A phenylalanine on one of the target's helices lay in the middle of the site, with a second phenylalanine on a nearby strand and a histidine and two aspartates to one side. The target was a Pseudomonas tail fiber assembly protein, and the binder a nanobody. All structures and binding effects described here were computed, and none was measured.

Target: MPYYIADIRGFDHSETPPAGSVFVSDEDFQALFREVASRPGASIVPNRQGYPVLRDAPEPTTEELATAARVRRDDLLAKAALRIAPLQDAVDIDLASETEVQALKAWKTYRIDLNRIELQGGFPASIEWPQPPAVIET

Starting nanobody: QVQLQESGGGLVQAGGSLRLSCVASGRTISTDTMVWFRQAPGKERKFVAAISRGGTYYAESVKGRFTISRDNAKNTVHLQMNSLKPEDTAVYYCHSLEQGLGKQYWGKGTQVTVSS

The two are predicted to dock like this:
């Protein structure tokens, strides 16, 4: 069932209501996403009752931009950790190929750069996002 | 700059299967609500399937035939389409709803054509 969580501005389709959620009927969910399709520049935001509506969102504040950047950084850090863990294991037990050693270094560098986005002069309004390493042969 | 790129469309006979992919770049979609829409010629864009943090949801017209899934390691969402019907013919669009800001991102679409 569609639930909307105002605090994160996100949907959850679990079978039980998440904390702080409102139920969105199938009809209302379909109607909302019909509007979404016709208004691609609008944002889905909670109204006063915590229910999802489309609005032309005001310019985000510096704090809102920083929060979004930290969410994105943490998502990217989680992806990097999944790539790093088996490479680190191979190095730790002396089974790593030369390619795996280089990939490990590249993923660790990426993770360090992600942790440093708040040090950029443009943060949070203008961020140079690190690019993930190519998962490729030399 | 966020981009969503759909692939996997094509021509298929009724009863056949296709697997669509949507690869995101410029942001991680693991926490987003990801949605597939479709648009038949001359019709409005219609909801097909969604995947969110707690599960999946399907339009009645595709329930039991289509499966949405997410591969967070590849930053990709898939739509497995089985038992295809001519009525499924449409351009299929990938859509991301960003957690936090509520912003929308759209792909350019991929054509699916189901011949009778």

Numbering is sequential along each chain, not by an antibody scheme. At the start, the binder's Val35 and Phe37 met that central phenylalanine, the target's Phe33. CDR2 covered the target's Phe11, Asp12 and His13, while CDR3 reached its Ile8, Val36 and Ile44. Each mutant was made from the best design so far, the incumbent, and judged against it.

Were the binder to take on Gly102→Arg, the predicted result would be a loss of binding. This CDR3 glycine had made a backbone hydrogen bond with the target's Ile44, and the mutant could not be placed reliably. Perhaps so close an approach left no room for a side chain.

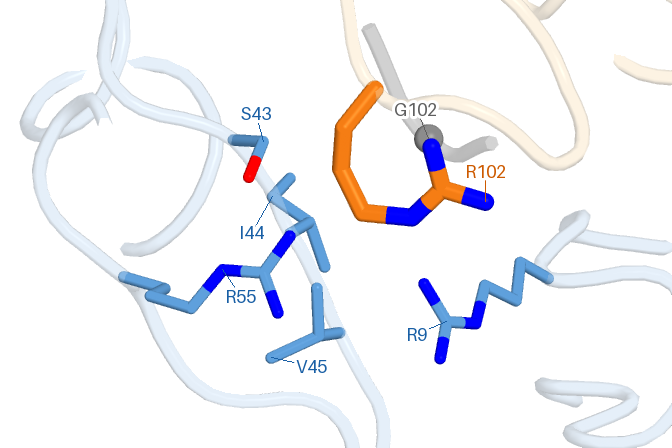
Gly102→Arg near the target's Arg9 and Ile44, with the old side chain in gray, the new in orange and target residues in blue. Dashes in these pictures mark polar contacts in a single prediction; some don't hold up in repeat predictions, and the text doesn't count them.

The Thr28→Val mutant's predicted binding paralleled the incumbent's. The threonine, in CDR1, had only grazed the target's Arg72, and valine made no lasting contact, so the hydroxyl apparently contributed little. The starting design stayed.

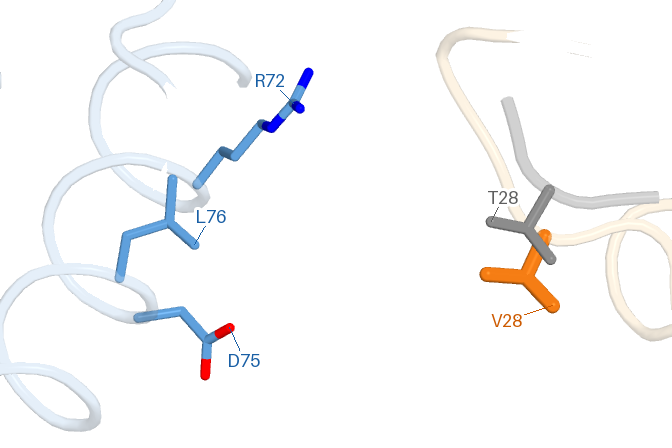
Thr28→Val beside the target's Arg72, Asp75 and Leu76.

Gly54→Asn and Gln99→Ile, made together, seemed to help in the model. In CDR2, Gly54 had offered the target's Asp12 only a backbone hydrogen bond. Asparagine lay against Asp12 and hydrogen-bonded to it, while its backbone paired with the target's His13 and Ser14. In CDR3, isoleucine kept the glutamine's contact with the target's Ile8 and extended to Val71 and Arg72, giving a largely aliphatic patch a nonpolar partner. CDR1 also gained contacts. Neither mutation could be credited alone, and both went into the new incumbent.

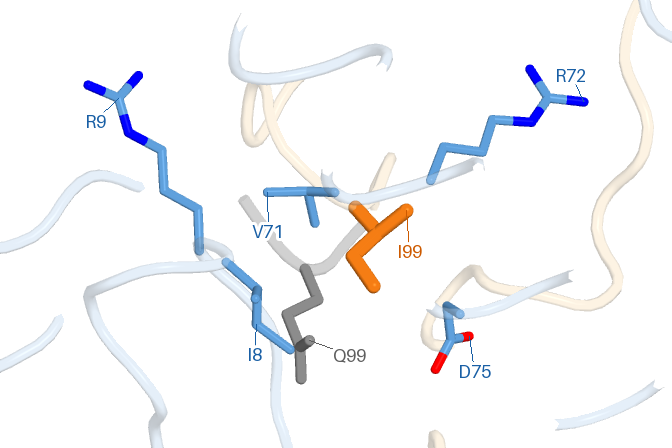
Gln99→Ile among the target's Ile8, Val71 and Arg72.

With Gly55→Arg, the binder was expected to hold the target much less strongly. The CDR2 glycine had just brushed the target's His13. Arginine leaned on that residue, but the binder's Ser52 switched its hydrogen bond from the His13 backbone to that of Phe11, and its Arg53 lost the target's Ile8. The new contact seemed to have come at the neighbors' expense.

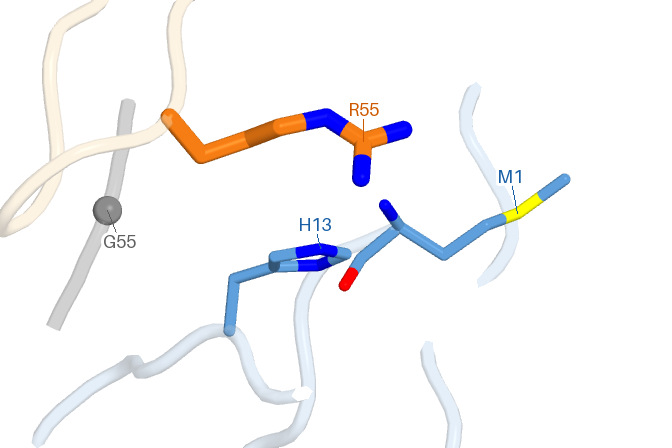
Gly55→Arg beside the target's Met1 and His13.

Were the same position to take the smaller Gly55→Ser, the modelled result would be a loss of binding, though a milder one. Serine hydrogen-bonded to the target's Asp12 and the His13 backbone. The binder's Ser52 lost its own bond to that backbone, however, and Asn54 its backbone pairing with His13 and Ser14. Serine apparently displaced existing bonds in making its own.

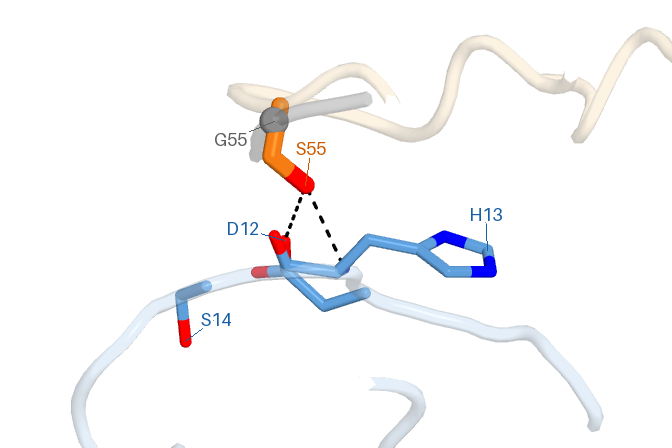
Gly55→Ser beside the target's Asp12, His13 and Ser14.

The Gly102→Asp mutant's predicted binding fell far below the incumbent's. As with arginine, no dependable complex emerged in place of the one with glycine bonded to the target's Ile44. Since both charges fared badly, I suspected tight space or a need for glycine's flexibility.

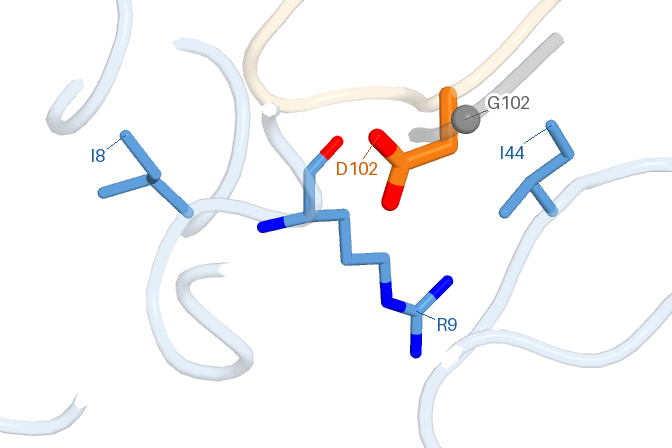
Gly102→Asp, laid onto the earlier design's pose, near the target's Ile8, Arg9 and Ile44.

The Ser52→Val mutation seemed to hurt predicted binding. This CDR2 serine had hydrogen-bonded to both the side chain and backbone of the target's His13. Valine touched the target's Phe11, Asp12 and Phe29 but had no hydroxyl to offer, and the binder's Asn54 lost its backbone pairing too. Extra nonpolar contact apparently could not replace that network.

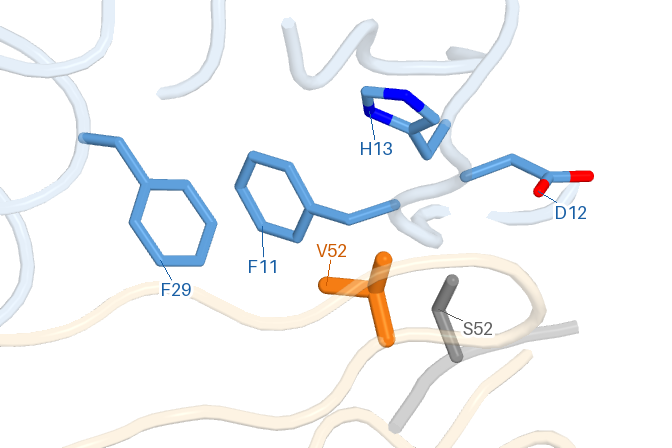
Ser52→Val among the target's Phe11, Asp12, His13 and Phe29.

Given Tyr57→His, the binder was computed to bind less strongly. The tyrosine, in CDR2, had rested against the target's Pro2, His13, Asp26 and Phe29 and hydrogen-bonded to Asp26. Histidine gave up Pro2 and bonded to Gln30 instead of Asp26, while the binder's Asn54 again lost its backbone pairing. One new hydrogen bond was apparently too little compensation.

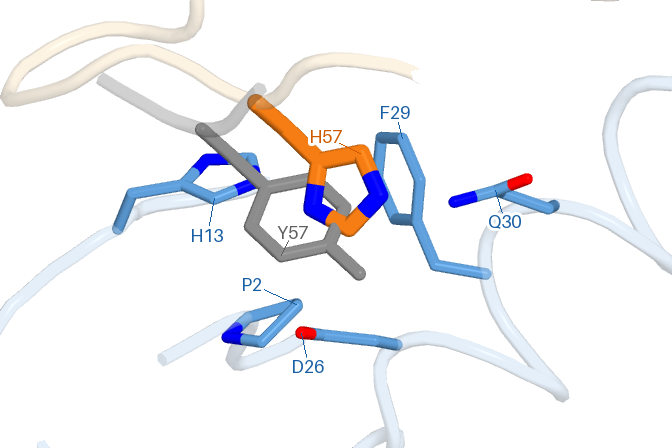
Tyr57→His among the target's Pro2, His13, Asp26, Phe29 and Gln30.

Were the binder to take on Ala50→Tyr, the prediction would be essentially no change. The CDR2 alanine had hardly reached the target's His13, whereas the ring met Pro2, Phe11 and Phe29. The binder's Ser52 and Asn54 both lost bonds to the His13 backbone, so gains and losses may have cancelled. Alanine stayed.

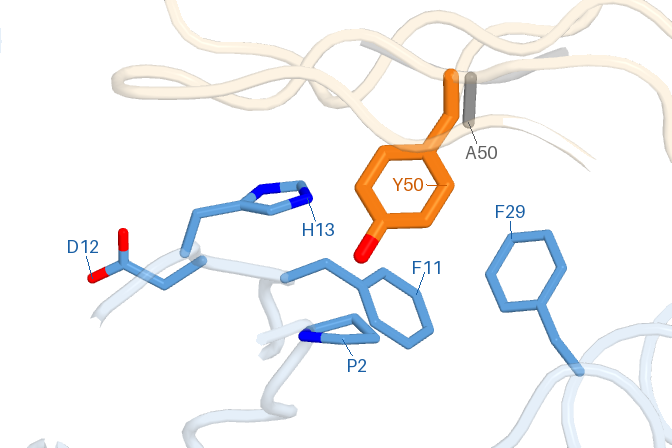
Ala50→Tyr among the target's Pro2, Phe11, His13 and Phe29.

The double mutant Ser30→Arg and Gly55→Leu roughly matched the incumbent in predicted binding. In CDR1, Ser30's backbone had bonded to the target's Lys79, whereas arginine found no stable partner. Leucine reached the target's Pro2, Asp12 and His13, and the binder shifted, shedding other CDR1 contacts. Position 55 could therefore hold a larger residue, at least in this pairing and pose, but neither mutation was kept.

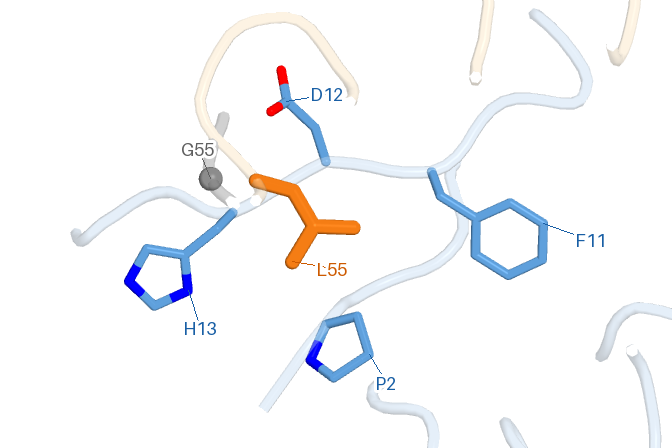
Gly55→Leu near the target's Pro2, Asp12 and His13, with the old binder laid onto the new pose.

The Gly100→Asp mutation appeared to hurt in the calculation. This CDR3 position kept its backbone hydrogen bond with the target's Ile8, but the carboxylate found no partner, and CDR1 lost backbone bonds to the target's Arg72 and Lys79. An unpaired charge beside a nonpolar residue may have been costly, though the contacts did not settle it.

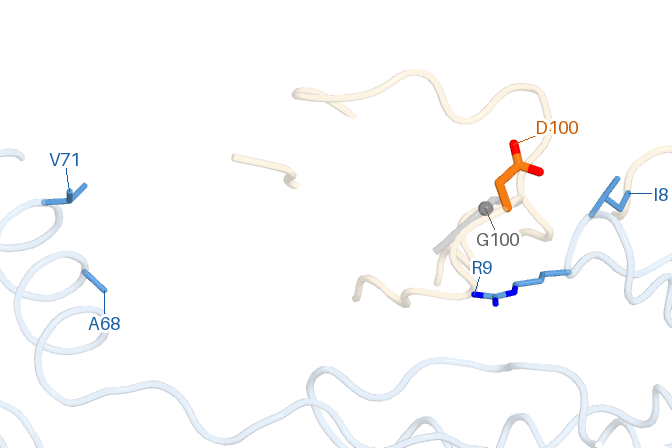
Gly100→Asp near the target's Ile8, Arg9, Ala68 and Val71.

With Leu97→Val and Gly102→Ser together, the binder was predicted to bind far less strongly. Leu97, in CDR3, had touched the target's Phe11 and Ile44, and Gly102 had bonded to the Ile44 backbone. The mutant had no trustworthy placement. The result fitted the earlier sensitivity of position 102, but shortening the leucine could also have been responsible.

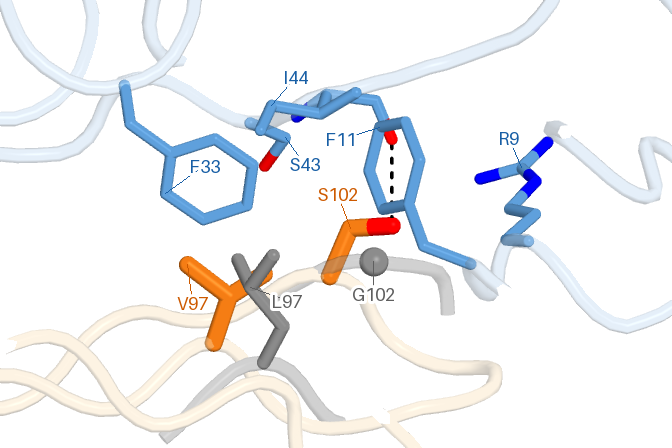
Leu97→Val and Gly102→Ser near the target's Phe11, Phe33 and Ile44.

Were the binder to take on Val35→Arg, the expected result would be a severe loss of binding. This CDR1 valine had sat against the target's Phe33, and with arginine the complex could not be modelled convincingly. A long, charged side chain probably could not be buried in that hydrophobic center.

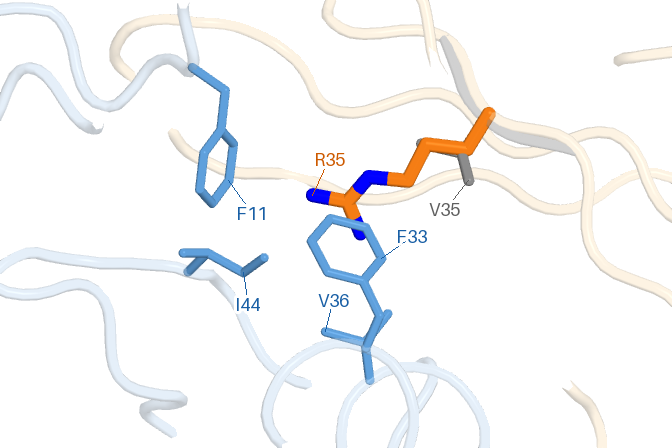
Val35→Arg, laid onto the earlier design's pose, near the target's Phe11, Phe33, Val36 and Ile44.

The Tyr57→Glu mutant's predicted binding surpassed the incumbent's. Glutamate gave up the tyrosine's contact with the target's Pro2 and its bond to Asp26, but stayed against Phe29 and hydrogen-bonded to both His13 and Gln30. Histidine here had bonded only to Gln30, so bridging the two may have made the difference, despite the like charge of Asp26 nearby. Elsewhere, the binder's Asp32 gained a salt bridge with the target's Arg72. This mutant became the incumbent.

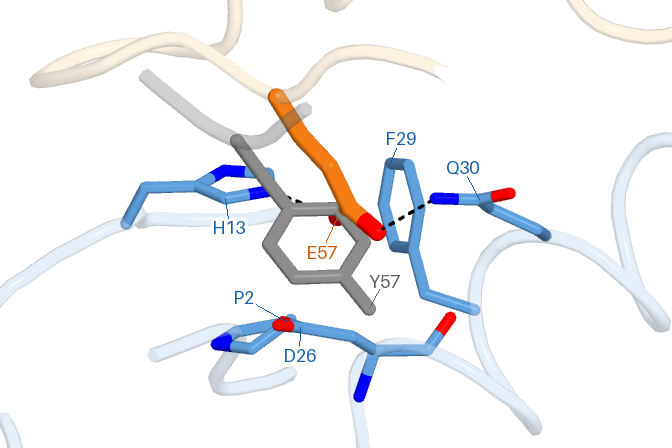
Tyr57→Glu among the target's His13, Asp26, Phe29 and Gln30.

The Leu97→Tyr mutation seemed to help modelled binding. Leucine had touched the target's Phe11 and Ile44. Tyrosine left Phe11, lay against Phe33, Val36 and Ile44, and hydrogen-bonded to the Ile44 backbone. A ring with a polar tip plausibly suited a hydrophobic patch bordered by exposed backbone. The binder shifted, losing CDR1 contacts with the target's Asp75 and Lys79 while its Phe37 gained the target's Arg34. The mutation was kept.

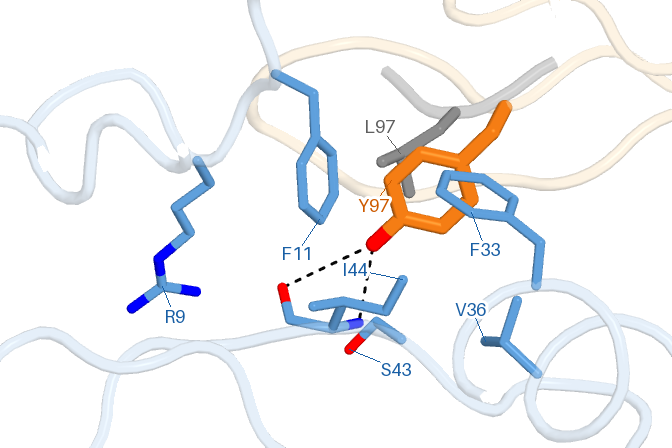
Leu97→Tyr among the target's Phe11, Phe33, Val36 and Ile44.

That mutant was the best design overall. It carried Gly54→Asn, Tyr57→Glu, Leu97→Tyr and Gln99→Ile, and was predicted to bind far better than the start, with a confidently modelled interface.

Final nanobody: QVQLQESGGGLVQAGGSLRLSCVASGRTISTDTMVWFRQAPGKERKFVAAISRNGTEYAESVKGRFTISRDNAKNTVHLQMNSLKPEDTAVYYCHSYEIGLGKQYWGKGTQVTVSS

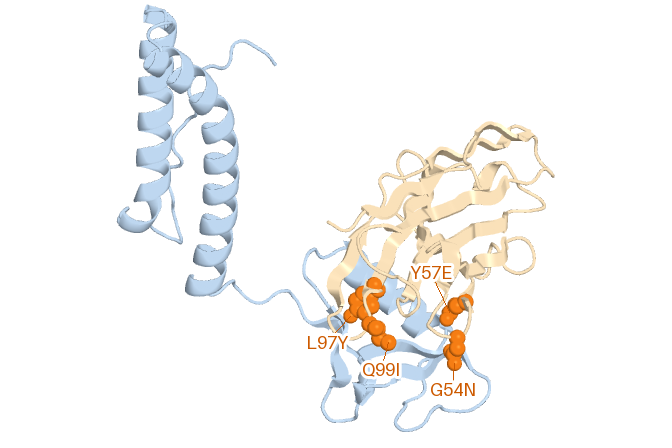
The final complex, with the target in pale blue, the binder in pale orange and side chains that differ from the start as orange spheres.

The predictions favored a hydrophobic center, with the binder's Val35, Phe37 and Tyr97 around the target's Phe33 and the tyrosine also bonding to the Ile44 backbone. Beside it, they favored hydrogen-bonding side chains in CDR2: a small hydroxyl at 52 for the target's His13, and glutamate at 57 spanning His13 and Gln30. The binder's Arg53 supplied a salt bridge to the target's Asp12. Asparagine at 54, also facing Asp12, and isoleucine at 99, against the target's Ile8, were supported only as a pair.

Glycine remained the safest predicted choice at binder positions 55, 100 and 102, although Gly102's backbone bond was no longer evident in the final pose. The predictions argued against arginine at 35 or 55, aspartate at 100, either charge at 102 and removal of the hydroxyl at 52. Added bulk at 50 brought no net gain, and new contacts in CDR2 generally did not pay when they cost the loop its hydrogen bonds to the target's His13.